# Nanobody mutations against a DNA methyltransferase domain

The target is the methylated-DNA-[protein]-cysteine S-methyltransferase DNA binding domain-containing protein from a SAR202 cluster bacterium.

Target sequence: MINCANKLPNTFEKIYAVVSSIPLGLVMTYSQVALYSGVTNPRLVGNALFKLNENNRNIPWQRVVNSRGRISDRSQEQMKNQKNLLESEGVCFDENDRIDLDIYGV

Starting nanobody, numbered sequentially: QVQLQESGGGLVQAGGSLRLSCAASGYTGSINTNGWYRQAPGKEREFVAAINRRGITLYADSVKGRFTISRDNAKNTVYLQMNSLKPEDTAVYYCAADTLGGGGEFYWGQGTQVTVSS

Folding the sequences together gives this model.
Amino acid sequence: MINCANKLPNTFEKIYAVVSSIPLGLVMTYSQVALYSGVTNPRLVGNALFKLNENNRNIPWQRVVNSRGRISDRSQEQMKNQKNLLESEGVCFDENDRIDLDIYGV
Amino acid sequence: QVQLQESGGGLVQAGGSLRLSCAASGYTGSINTNGWYRQAPGKEREFVAAINRRGITLYADSVKGRFTISRDNAKNTVYLQMNSLKPEDTAVYYCAADTLGGGGEFYWGQGTQVTVSS
């Protein structure tokens, strides 16, 4: 099967490199990842991370949160999994499921 | 809500230096990360440098050791010091910023031309 049409964009490779650099116990926002990646549209970060779930499990996708310090809306199972991973890394959520980005943000 | 304005571009000979400024106005307290990008004619806009709220920097490989990003929080201004300039650094330079607490907005300046002559 020829897979020429499904080659990952160079921008996704840049996004993965930035996400891989996020230290254990810290997080970045989607727009911050975009900015460090040289990507001009932050929505591409979400797309790249969605694609990653199927193909490369060593990238710390869990360390990317929205600009309000919340896990982005997705399946309840995926949101719970992300929260559990972050908590195991020492990231604390408050009673409103928010991460204090002044403490945990890069 | 945030406006960015670059200045300091111009014509310079190869080997020379320029310092770009990016002044922020509006709701600047929400700014999280500042960056510089550039776009040469016929090329994609590319990343140059970024600095976060803690002062941690990142540079494109092509500019490491020659360019320095810095921020003056009292003036709400970000700088790009460009040394040892080469003709391939010729581009329109844009500053950019992201914010916390909003919809994840990405703000851009209008751009400033840098031309490096041989």
């Amino acid at each position: 099967m020829i897979n020429c049409a499904n080659k990952l964009p160079n921008t996704f490779e840049k996004i993965y490199a930035v996400v891989s650099s996020i230290p254990l116990g810290l997080v970045m926002t989607y727009s911050q990842v975009a900015l460090y990646s040289g990507v001009t549209n932050p929505r591409l970060v979400g797309n790249a991370l969605f694609k990653l779930n199927e193909n490369n499990r060593n990238i710390p996708w869990q360390r990317v949160v929205n600009s309000r310090g919340r896990i982005s809306d997705r399946s309840q199972e995926q949101m719970k999994n992300q929260k559990n991973l972050l908590e195991s890394e020492g990231v604390c959520f408050d009673e409103n499921d928010r991460i204090d980005l002044d403490i945990y943000g890069v | 809500q945030v406006q960015l304005q670059e200045s300091g571009g111009g014509l310079v000979q190869a080997g020379g230096s320029l310092r770009l400024s990016c002044a922020a106005s509006g709701y600047t307290g929400s700014i999280n990360t500042n960056g510089w990008y550039r776009q040469a004619p016929g090329k994609e806009r590319e990343f140059v440098a970024a600095i976060n709220r803690r002062g941690i920097t990142l540079y494109a490989d092509s500019v490491k050791g020659r360019f320095t990003i810095s921020r003056d929080n009292a003036k709400n201004t970000v700088y790009l010091q460009m040394n040892s300039l080469k003709p391939e650094d010729t581009a329109v330079y844009y500053c950019a910023a992201d914010t916390l607490g909003g919809g994840g907005e990405f703000y851009w300046g209008q751009g400033t031309q840098v031309t490096v002559s041989s």

All structures and binding effects here are computed predictions, not experimental measurements.

## CDR3 and the nanobody core

What does L100R/G101S do, when nanobody L100 rests on target L101 and G101 shares a backbone hydrogen bond with target S67?

Result: The pair is computed to be strongly unfavorable. No reliable binding pose emerges, and neither mutation can be singled out.

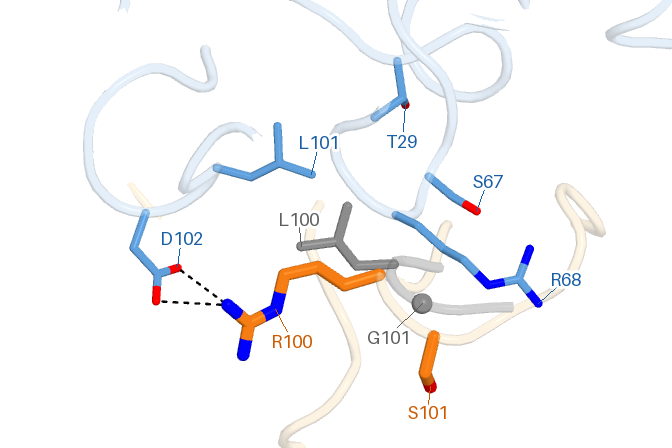
L100R/G101S near target S67, L101 and D102, with old side chains gray, new ones orange and target residues blue. These views use one predicted model apiece and draw its polar contacts as dashes; the text counts only contacts that most of the models share.

How does A50K/A96V fare? CDR2's A50 lies against target Y36, while A96 has no lasting target contact.

Result: It scores far below the starting design and cannot be placed with confidence. Lysine may crowd the tyrosine, though A96V could also contribute.

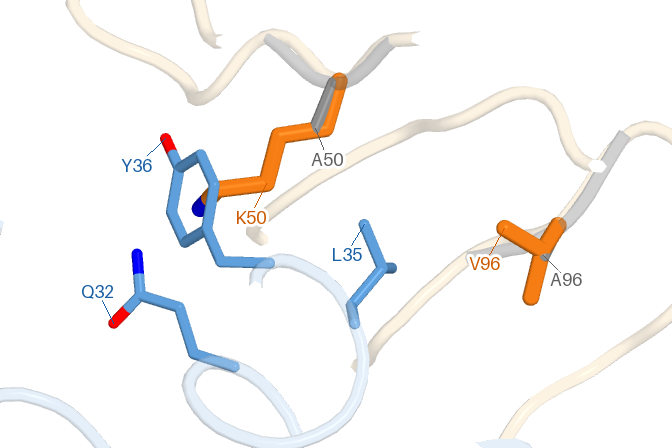
A50K/A96V laid onto the earlier pose, near target Q32, L35 and Y36.

What about I51M/A96G, at one residue that grazes target Y36 and another with no steady contact?

Result: This round is predicted to impair binding. Neither new residue engages the target. Some contacts form elsewhere, but nanobody F47 leaves target G38 and I56 loses its backbone bond to target Y36, suggesting an indirect shift in loop support.

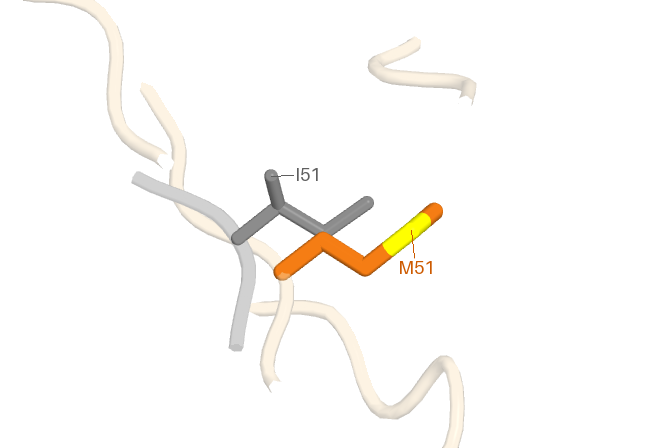
I51M, with no target residue close enough to draw.

What follows from G101S/G102V/G104I? The first two glycines hydrogen-bond to target S67 through their backbones, and the third brushes target S31, P42 and S67.

Result: The calculation strongly disfavors the trio and finds no dependable pose. Replacing three flexible glycines, two with branched residues, may prevent the turn that reaches target S67.

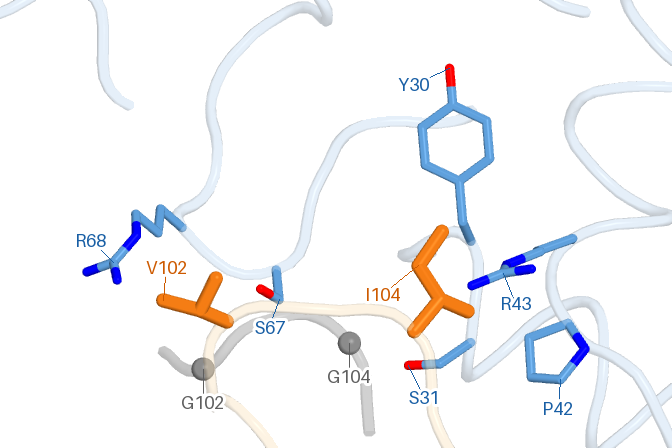
G102V and G104I near target S31, P42 and S67.

## CDR1 and the base of CDR3

What is the effect of N32L, where the CDR1 asparagine only skims target T29, Q32 and V106?

Result: The mutation is predicted to be severely damaging, leaving the pose uncertain. Such light contacts do not explain this, but asparagine may help shape CDR1 or suit the polar surroundings.

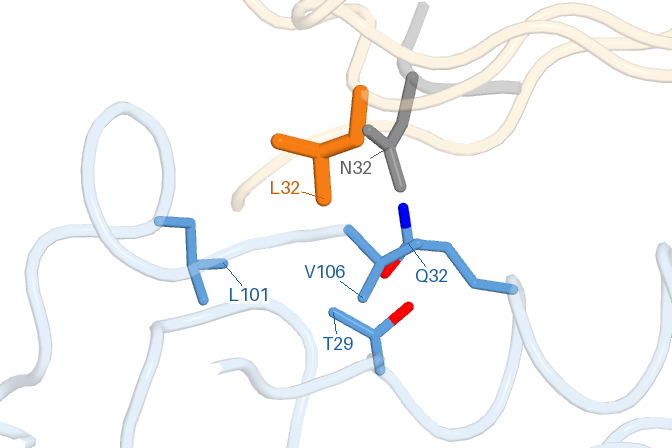
N32L near target T29, Q32 and V106.

How does F106L affect the CDR3 position that sits on target L35, T40 and P42?

Result: It is predicted to improve binding and becomes the current lead. Leucine keeps all three contacts and adds target S31, so a smaller hydrophobic group probably fits this patch better. Elsewhere, nanobody R54 bonds to the target I103 backbone, while I56 loses its bond to target Y36.

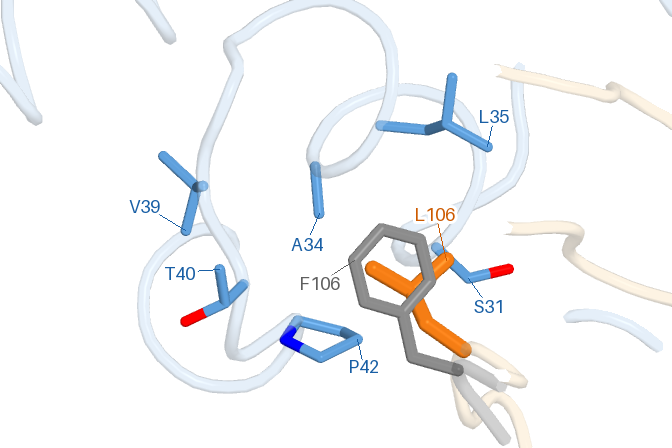
F106L among target S31, L35, T40 and P42.

## CDR2 and neighboring loops

What happens with N32L/N52S? In the current lead, N32 lightly meets target T29 and Q32, and N52 leans on target V106.

Result: The pair scores below the current lead. L32 packs against target Q32, while S52 bonds through its backbone to target Y36 and also to the target V106 backbone. Given its earlier showing alone, N32L is the likelier liability.

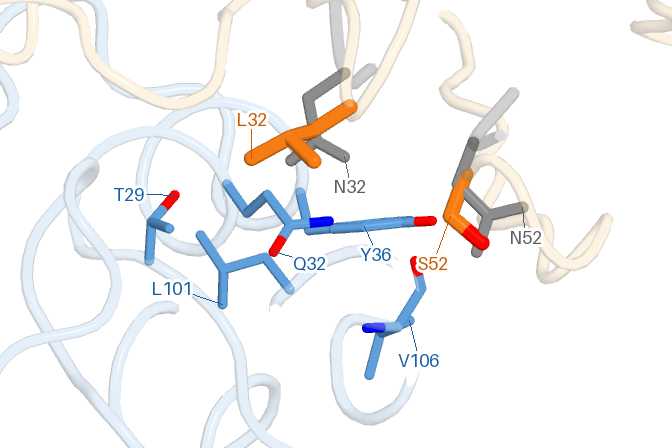
N32L/N52S near target Q32, Y36 and V106.

And R53G/G103I, where R53 forms a salt bridge with target D102 and G103 grazes target S67?

Result: A large loss of binding is predicted. G53 has no steady contact, and I103 gains nothing. The missing salt bridge is a plausible cause, although isoleucine may also strain CDR3.

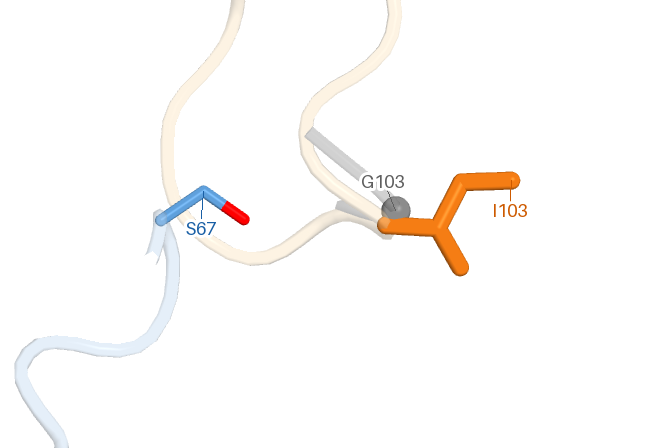
G103I beside target S67.

How does N52S/I56V compare, with N52 against target V106 and I56 only brushing target Y36?

Result: The calculation favors this pair, which joins F106L in the current lead. S52 and V56 both make backbone hydrogen bonds to target Y36. S52 also bonds to the backbone of target V106, on which V56 packs. Smaller side chains may let CDR2 settle closer, though their separate contributions are unknown.

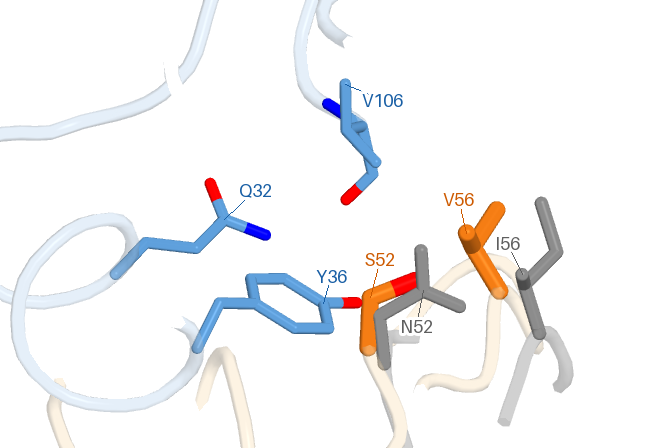
N52S/I56V beside target Q32, Y36 and V106.

## CDR3 and the target's polar surface

What does D98P/G104A change? D98 hydrogen-bonds to target T29, S31 and the Q32 backbone, whereas G104 lightly touches target S31, P42 and S67.

Result: It scores far below the current lead. Proline packs on target S31 and L35 but makes none of those bonds. A104 reaches target Y30, P42 and V45, while CDR3 loses contacts with target T40, S67 and L101. The new packing apparently cannot make up for a lost polar anchor and a shifted loop.

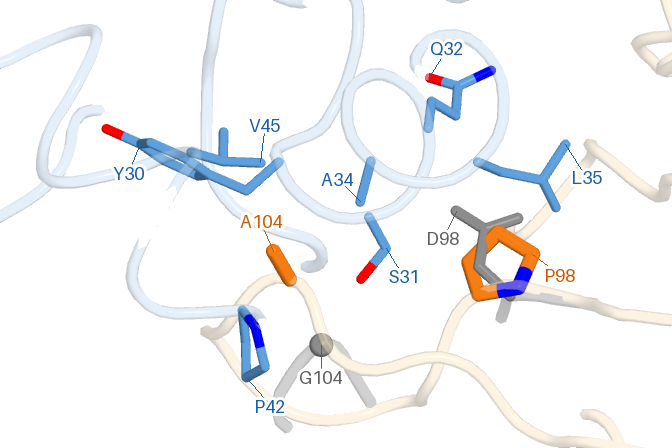
D98P/G104A near target Y30, S31, Q32 and P42.

How is S52R/L100S received, given that S52 bonds to target Y36 and V106 and L100 covers target L101?

Result: The combination is computed to be highly unfavorable, with no trustworthy pose. Arginine may overfill the serine's site, and shortening L100 may give up useful packing.

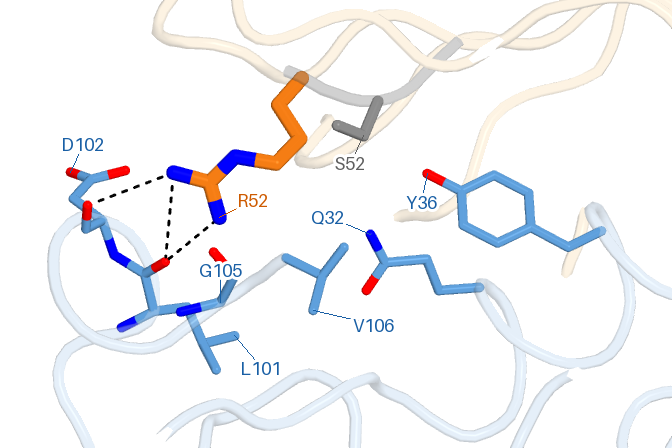
S52R near target Y36, D102 and V106.

What does L100R do alone at that same contact with target L101?

Result: It is predicted to be tolerated, scoring about level, and is not carried forward. Arginine still packs on target L101, bonds to its backbone and forms a salt bridge with target D102. The cost of stripping water from the charges may cancel these gains.

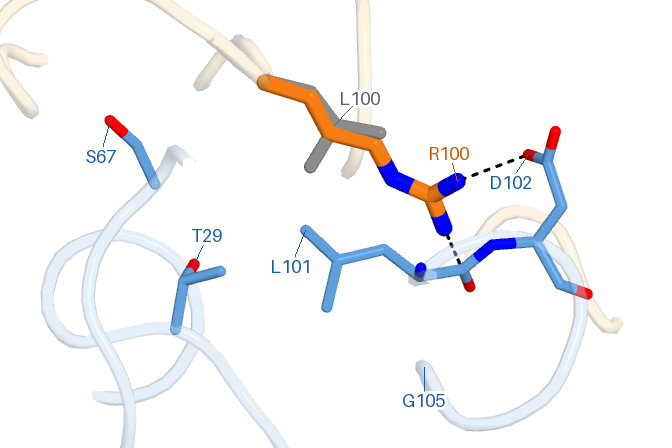
L100R beside target L101 and D102.

What about L100N/G101L/G104V? L100 contacts target L101, G101 makes backbone bonds to target S67 and R68, and G104 skims target S31, P42 and S67.

Result: These mutations are predicted to impair binding greatly. N100 leaves target L101, and of the two backbone bonds only that to R68 survives. V104 engages target Y30 and S31, while nanobody D98 loses its bonds to target S31 and Q32. Bulk at 104 may displace that anchor, though it is not tested alone.

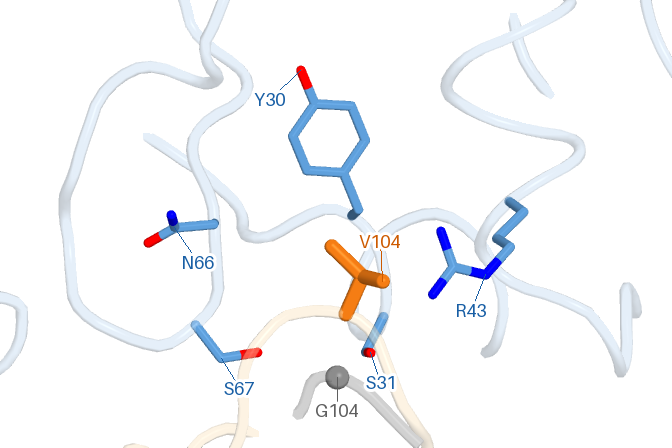
G104V near target Y30, S31 and S67.

## Around target Q32 and Y36

What comes of T33G/V56I/G104T? T33 bonds to target Q32 and packs on target L35 and Y36, V56 engages target Y36 and V106, and G104 makes only glancing contacts.

Result: The set is disfavored by the calculation. I56 keeps valine's contacts and T104 remains peripheral, but G33 loses the bond and nearly all the packing. Nanobody D98 also lets go of target T29. Removing the hydroxyl at 33 may account for part of the decline.

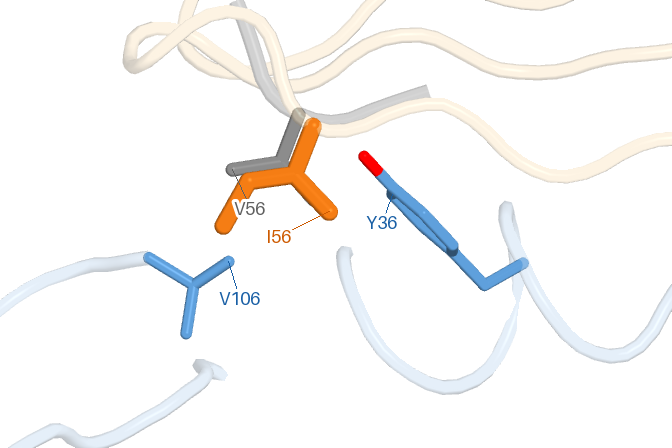
V56I beside target Y36 and V106.

How does A50Y alter the alanine's contact with target Y36?

Result: It is predicted to be very damaging. The new ring still meets target Y36, but nanobody T33 and S52 lose contacts with that residue, and F47 leaves target G38. A large side chain here probably pushes its neighbors off the target.

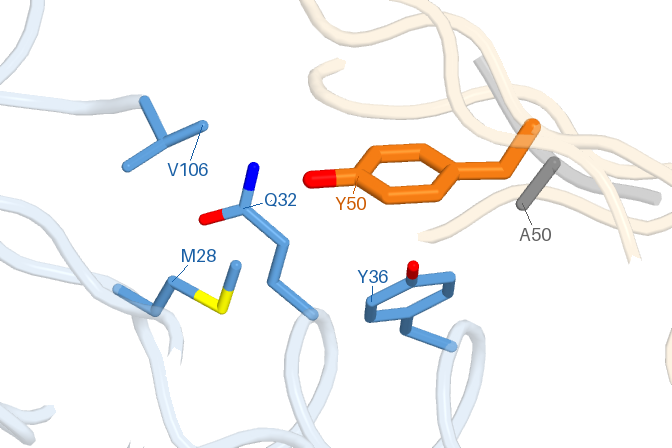
A50Y near target Q32, Y36 and V106.

What does G29S/T33S/G101E bring? G29 has no stable contact, T33 engages target Q32, L35 and Y36, and G101 bonds through its backbone to target S67 and R68.

Result: The trio is predicted to be advantageous and becomes the current lead. S29 stays clear of the target. S33 sheds its packing but keeps the bond to target Q32, which nanobody N32 now bonds to as well. E101 retains the S67 bond, packs on target R68 and forms a salt bridge with target R98. Matching this positive patch may help, but no mutation is isolated.

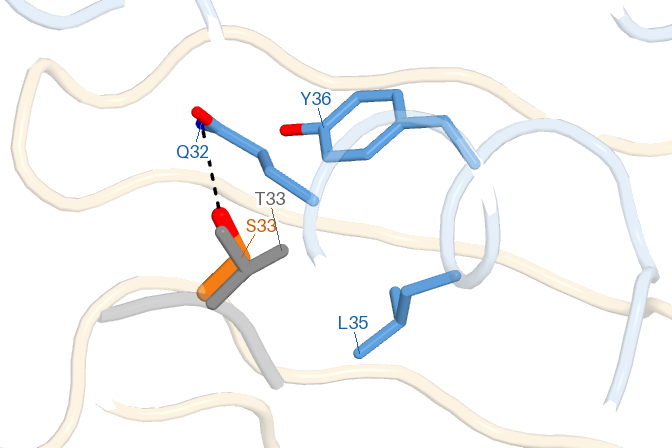
T33S beside target Q32, L35 and Y36.

## What the target wants

The best design carries G29S/T33S/N52S/I56V/G101E/F106L and scores far above the start, with a confidently predicted interface.

Its sequence: QVQLQESGGGLVQAGGSLRLSCAASGYTSSINSNGWYRQAPGKEREFVAAISRRGVTLYADSVKGRFTISRDNAKNTVYLQMNSLKPEDTAVYYCAADTLEGGGELYWGQGTQVTVSS

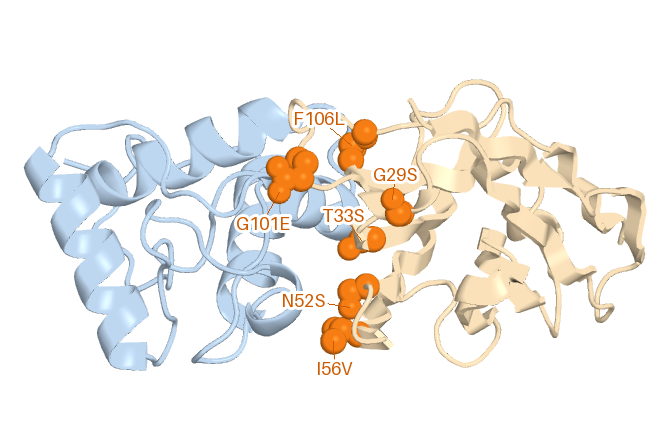
The final complex, with the target pale blue, the nanobody pale orange and mutated side chains as orange spheres.

The predictions favor compact residues around target Y36 and V106, namely nanobody A50, S52 and V56, and leucine over phenylalanine at 106 against target L35 and T40. Framework residues Y37, F47 and W108 border this surface.

The favored polar contacts come from nanobody N32, S33 and D98, which hydrogen-bond around target T29, S31 and Q32. Nanobody R53 pairs with target D102, and E101 with target R98. Position 100 accepts leucine or arginine, both long enough to cover target L101.

The calculations argue against tyrosine at nanobody position 50 and leucine at 32. With less certainty, because the mutations come in groups, they also discourage lysine at 50, arginine at 52, removing the R53 or D98 side chains, and replacing the glycines at 102 to 104.